The binder covered a patch of the Thermoleophilia type II toxin-antitoxin system RelE/ParE family toxin made mainly of β-strands and their neighboring loops. On this surface, aromatic side chains and prolines lay among acidic and basic residues.

Target sequence: MANDEPRAAMVAGPDGREVVLLARIRKDKIARDHPELVDRLDAVIETVAKPDHFEPDALPARTRFYRRNVGPSRWLMVVVSYEQQPTRIITALANRKDPKRWKP

Starting nanobody (VHH) sequence: QVQLQESGGGLVQAGGSLRLSCAASGSIGDNYMVGWYRQAPGKQREFVAISIGDSTYAAGSVKGRFTISRDNAKNTVYLQMNSLEPEDTAVYYCNVFTRGTTYWGQGTQVTVSA

This is the structural model for those sequences.
């Protein structure tokens, strides 16, 4: 079917492709599992647009984007999936651990 | 500043192969994302393939036929295109994202004749 799901946000990723945050993902994943990010939508979006670090996710067709020191923890991580169109954010979380491939 | 130069395009018969190159001038570092995109006349630019670290992903329309790869020693990214079809005719662009900035090449023409 045509993709008519409501969008909470849309941003161009670093490669220029549209990345969407579906309203369902914001509500049912991010707000539920990571309530500290409910009021930080701008930081989530900027992490995709201007990451300080990124690396592949363990699952295929997914990338972890990281932005440092944008609160509430040392890192904000946003996972993007290319598996479906449009490309979309599938989760975000704040993380104290350095990314596995981070080189200070 | 990073500058990108695509090469390897040209005219090829259907079923043939080409390898596109994207050579980067300047340092792109260890943490970078590279991609290939194409634009046929009258159409929007579309995603072809992306490489991030050890992982790659190709669009469904080219999966199994096109392979992105890198040679970090040469600062060069490749797109191996096999089993080419007339519908693959387009200008192919590479891009690189590194250190907060996205760089685009000028494009190289690929024309696939029936």

All structures were computed, and every binding outcome was inferred from them rather than measured. Residues are numbered sequentially along each chain, not by an antibody scheme.

In the starting model, all three complementarity-determining regions (CDRs) met target Phe54, while binder framework residues Tyr37 and Phe47 contacted target Asp15 and Arg17, respectively. Each candidate was made from and compared with the reference, the best design up to that point.

## Candidate 1: N31D+T56G

Binder Asn31 in CDR1 lay against target Phe54 and hydrogen-bonded to its backbone and to target His53, whereas Thr56 in CDR2 made no consistent contact. With N31D+T56G, predicted binding was weaker, and the starting design remained the reference. The complex could not be modelled reliably. Aspartate lacks the amide hydrogen-bond donor of asparagine, which may have mattered, but the two mutations were not separated.

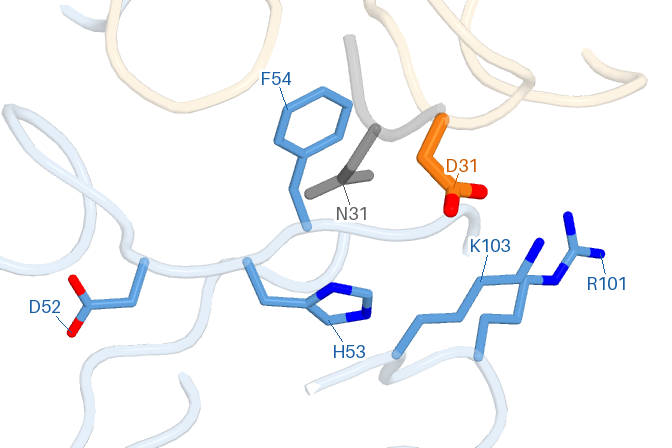
N31D is shown with target Asp52, His53, Phe54, Arg101 and Lys103, with the old side chain gray, the new one orange and target residues blue. Dashes in these pictures mark polar contacts in a single prediction; the text goes by what most predictions agree on, which may be fewer bonds.

## Candidate 2: Y32I+M33F

Y32I+M33F changed adjacent CDR1 residues: Tyr32, which grazed target Phe54, and Met33, which rested against target Asp15, Phe54 and Phe65. The candidate outperformed the reference in silico, and both mutations were kept. Each new residue had the same partners as its predecessor. A rigid ring at position 33 plausibly fitted the two target phenylalanines better than flexible methionine, although this comparison alone could not assign the credit.

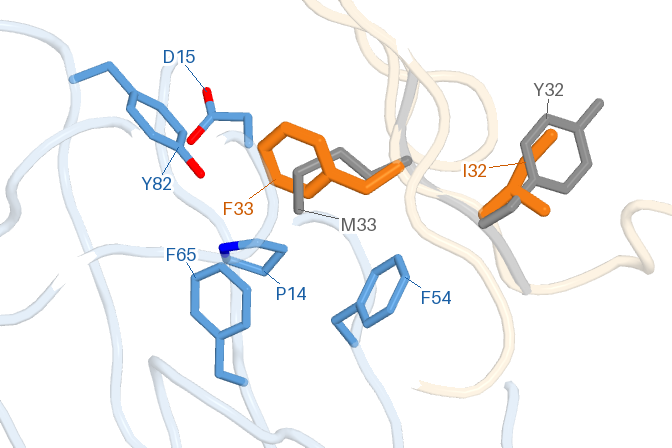
Y32I+M33F is shown with target Pro14, Asp15, Phe54, Phe65 and Tyr82.

## Candidate 3: G53E

G53E added a side chain to CDR2 where Gly53 had only brushed target Pro56. The mutation was predicted to be beneficial and was carried forward. Glu53 packed against that proline and formed a salt bridge with target Arg101, already a partner of binder Asp54. Glutamate probably suited the site because its methylene groups could cover the proline while its carboxylate reached the positive charge.

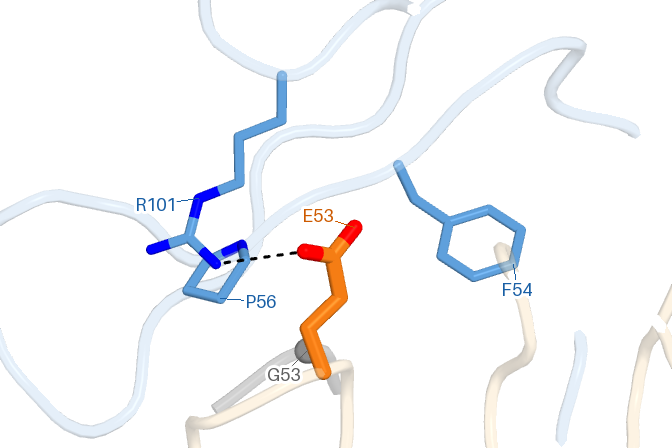
G53E is shown with target Phe54, Pro56 and Arg101.

## Candidate 4: T102M

In CDR3, T102M replaced a threonine that hydrogen-bonded to the backbone of target Pro14. This candidate scored below the reference and was dropped. Met102 lay against target Asp15 without that bond. Elsewhere, binder Phe33 gained contact with target Pro14, and binder Tyr37 bonded to the target Asp15 backbone. These additions apparently did not offset the loss of the hydroxyl.

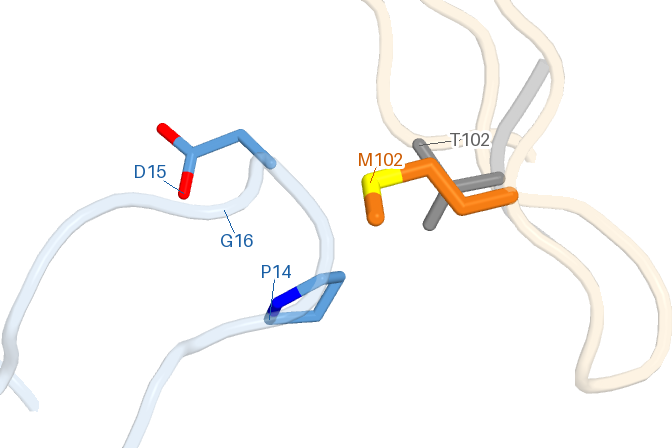
T102M is shown with target Pro14, Asp15 and Gly16.

## Candidate 5: S55L

S55L enlarged a CDR2 serine that sat against target Pro56. Predicted binding was stronger, making this the new reference. Leu55 spanned target Pro56 and Ala61, suggesting that it covered a small nonpolar patch more fully than serine could. Binder Ile52 lost its contact with the proline, while binder Phe33 reached target Pro14 and binder Tyr37 gained a hydrogen bond to the target Asp15 backbone.

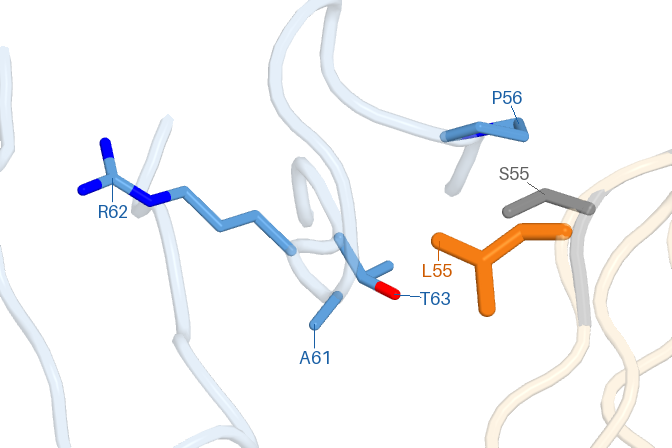
S55L is shown with target Pro56, Ala61, Arg62 and Thr63.

## Candidate 6: F33L

Binder Phe33 now touched target Pro14, Asp15, Phe54 and Phe65, and F33L exchanged its ring for a branched aliphatic group. The candidate scored far below the reference, so Phe33 stayed. Leu33 kept all those partners except Pro14. Contacts of binder Tyr37 with target Arg17 and binder Leu55 with target Ala61 also disappeared. Hydrophobicity alone seemed insufficient at a site that may require the reach and flat face of a ring.

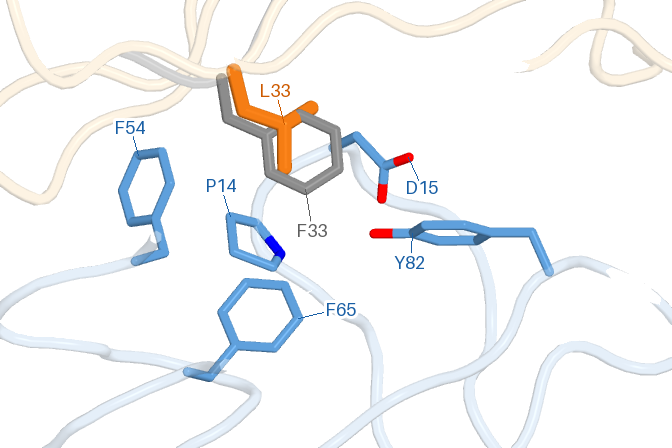
F33L is shown with target Pro14, Asp15, Phe54, Phe65 and Tyr82.

## Candidate 7: I52F

I52F placed a ring in CDR2 where isoleucine nestled against target Phe54, Glu55 and Thr63. It was predicted to be strongly deleterious and was not kept. No dependable binding geometry emerged. One possible explanation is that phenylalanine was too bulky for the space against the target strands.

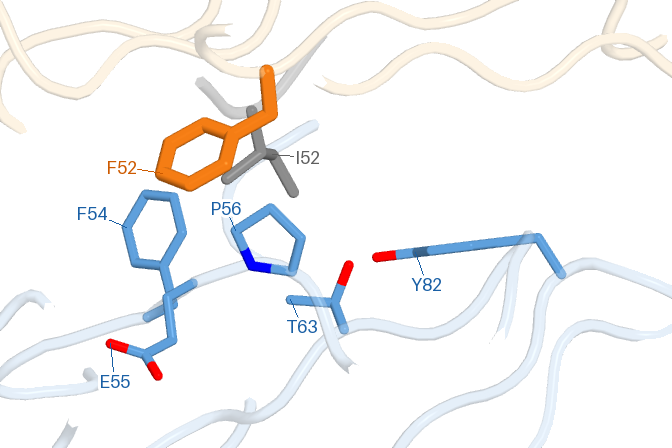
I52F is shown with target Phe54, Glu55, Pro56, Thr63 and Tyr82.

## Candidate 8: G29S

G29S altered a CDR1 glycine with no persistent target contact. Predicted binding was much weaker, and the glycine was retained. Ser29 also lacked a steady partner, and the loss of contact between binder Leu55 and target Ala61 hardly explained so large an effect. The loop may need a backbone conformation that glycine adopts more readily.

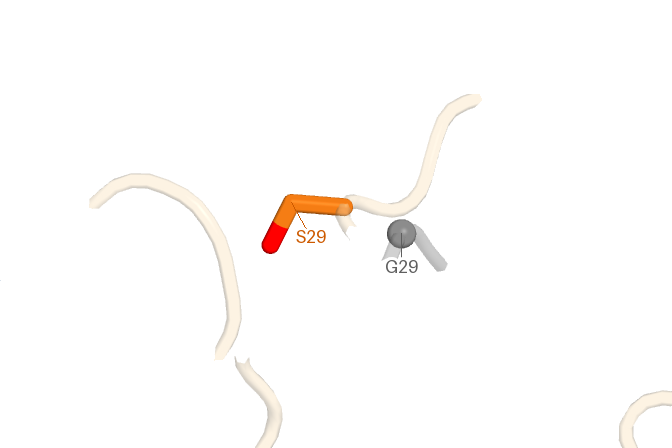
G29S is shown with no target residue near enough to be drawn.

## Candidate 9: I32E

Binder Ile32 made only glancing contact with target Phe54, and I32E put a negative charge in its place. The candidate underperformed in silico by a wide margin and was discarded. Its placement on the target was uncertain. Since both tyrosine and isoleucine had been accommodated, a largely nonpolar residue here may help support CDR1.

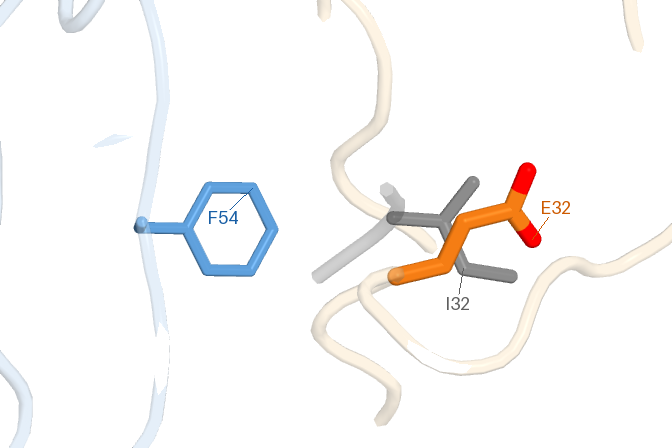
I32E is shown with target Phe54.

## Candidate 10: T102A

T102A shortened the CDR3 threonine bonded to the target Pro14 backbone. It scored below the reference, which was unchanged. Ala102 scarcely reached the proline, and binder Tyr37 and Asn95 lost their hydrogen bonds to the target Asp15 backbone. Together with T102M, this suggested that the hydroxyl mattered, as neither a larger nor a smaller nonpolar residue could replace threonine.

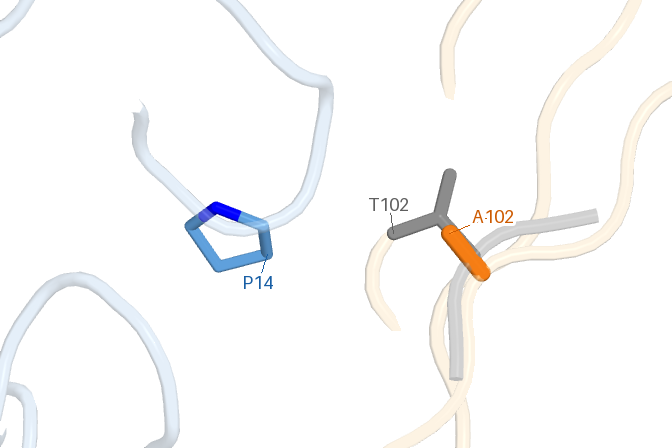
T102A is shown with target Pro14.

## Candidate 11: N31S+I52P

N31S+I52P changed binder Asn31, which contacted target Phe54 and bonded to its backbone, and binder Ile52, which touched target Phe54, Glu55 and Thr63. Predicted binding was far weaker, and neither mutation was kept. The model was too uncertain to assign new contacts. Serine may have been too short for the hydrogen bond, or proline may have distorted CDR2.

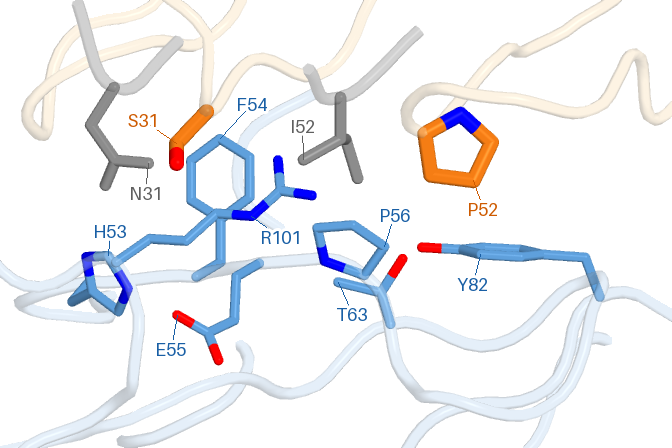
N31S+I52P is shown with target His53, Phe54, Glu55, Pro56 and Thr63 among the surrounding residues.

## Candidate 12: N31I+I52A

N31I+I52A replaced the same two binder residues beside target Phe54, making the first nonpolar and the second smaller. The pair scored far below the reference and was set aside. No reliable complex was obtained. Loss of the amide and loss of packing volume were both plausible causes, but could not be distinguished.

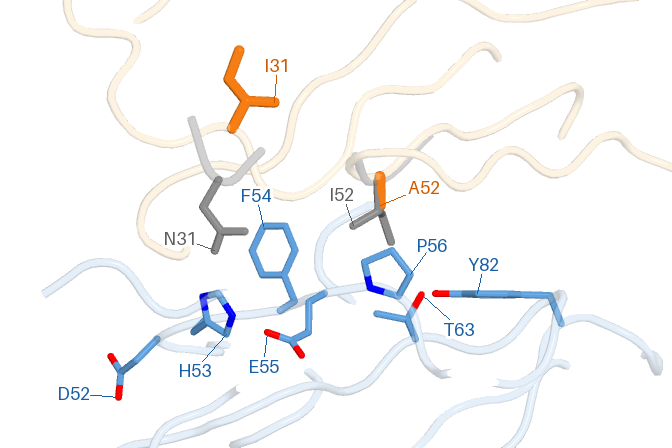
N31I+I52A is laid onto the reference pose, with target residues including His53, Phe54, Glu55 and Thr63.

## Candidate 13: F33M

F33M restored the starting methionine in place of the binder ring that contacted target Pro14, Asp15, Phe54 and Phe65. The reversion was predicted to be deleterious, and Phe33 remained. Met33 touched the same residues, but binder Tyr37 lost contact with target Arg17, and binder Asn95 lost its bond to the target Asp15 backbone. With Ile32 held constant, this isolated an advantage for phenylalanine, perhaps from a shape that also kept neighboring contacts aligned.

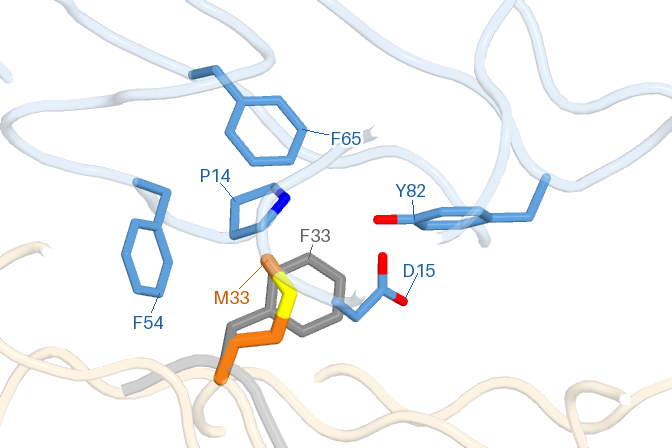
F33M is shown with target Pro14, Asp15, Phe54, Phe65 and Tyr82.

## Candidate 14: D30T+L55S

D30T+L55S changed binder Asp30, whose initial salt bridge to target Lys103 was no longer steadily present, and binder Leu55, which covered target Pro56 and Ala61. The candidate underperformed the reference in silico and was not adopted. Thr30 had no stable partner, and Ser55 touched only the proline. Binder Ile52 regained target Pro56, while the contacts that binder Phe33 and Tyr37 had acquired with S55L were lost. This reversal pointed to the missing leucine, although a contribution from D30T could not be excluded.

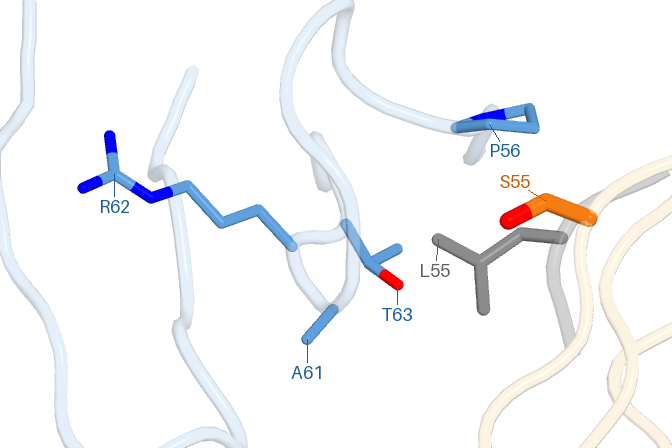
L55S is shown with target Pro56, Ala61, Arg62 and Thr63.

## Candidate 15: N31R

N31R substituted a long, positively charged side chain for the CDR1 asparagine that touched target Phe54 and bonded to its backbone. Predicted binding was much weaker, so Asn31 was kept. The binder could not be positioned with confidence. This single mutation showed that the position was sensitive in itself, probably because a compact, neutral amide suited the close approach to the target strand.

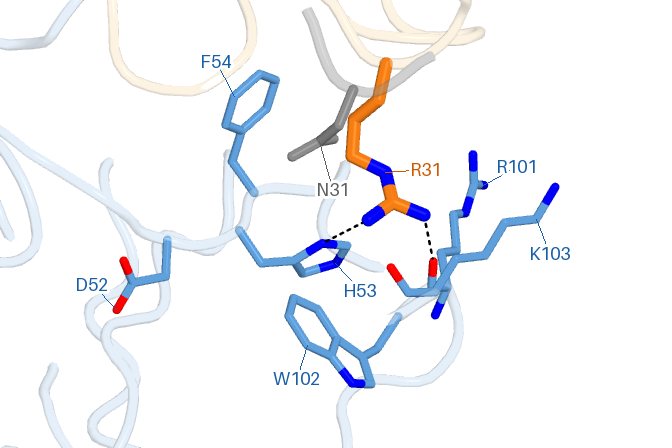
N31R is shown with target Asp52, His53, Phe54, Arg101, Trp102 and Lys103.

## Candidate 16: F97Y

F97Y added a hydroxyl to the CDR3 ring lying against target Pro14, Pro51 and Phe54. The candidate scored above the reference and replaced it. Tyr97 preserved those contacts, reached target Lys50 and hydrogen-bonded to the target Pro51 backbone. The gain likely came from adding a polar anchor without giving up aromatic packing.

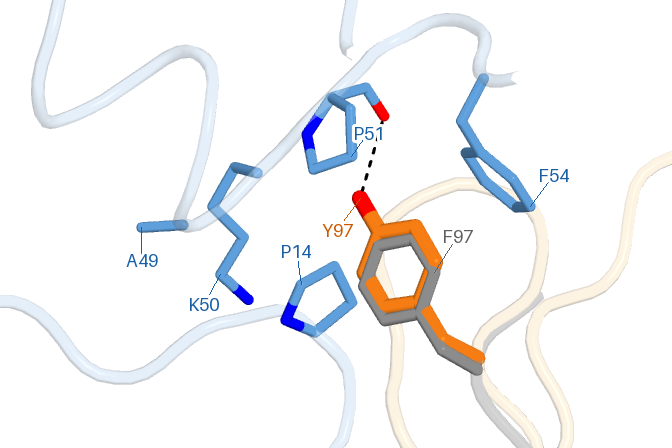
F97Y is shown with target Pro14, Ala49, Lys50, Pro51 and Phe54.

## Final design and target preferences

Candidate 16 was the best design overall. It carried Y32I+M33F+G53E+S55L+F97Y, had a confidently modelled interface, and showed far stronger predicted binding than the starting nanobody.

Final sequence: QVQLQESGGGLVQAGGSLRLSCAASGSIGDNIFVGWYRQAPGKQREFVAISIEDLTYAAGSVKGRFTISRDNAKNTVYLQMNSLEPEDTAVYYCNVYTRGTTYWGQGTQVTVSA

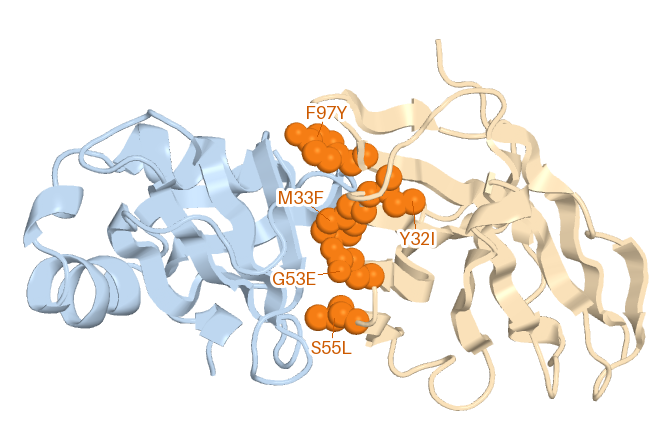
The final complex is shown with the target pale blue, the binder pale orange and side chains that differ from the start as orange spheres.

The predictions favored a binder that surrounded target Phe54 with closely fitting side chains: asparagine at 31 to bond to the backbone, phenylalanine at 33, isoleucine at 52, and tyrosine at 97 to combine packing with a hydrogen bond. Beside this core, they favored binder Glu53 opposite target Arg101, binder Leu55 over target Pro56 and Ala61, and binder Thr102 at the target Pro14 backbone. Binder Tyr37, Phe47, Asp54 and Tyr57 also formed part of the interface but were not varied.

The models disfavored replacing the ring at binder position 33 with leucine or methionine, introducing a ring at 52, or removing the hydroxyl at 102. They also argued against every candidate that lacked Asn31, and against serine at 29 or glutamate at 32, even though those two positions made little or no contact with the target.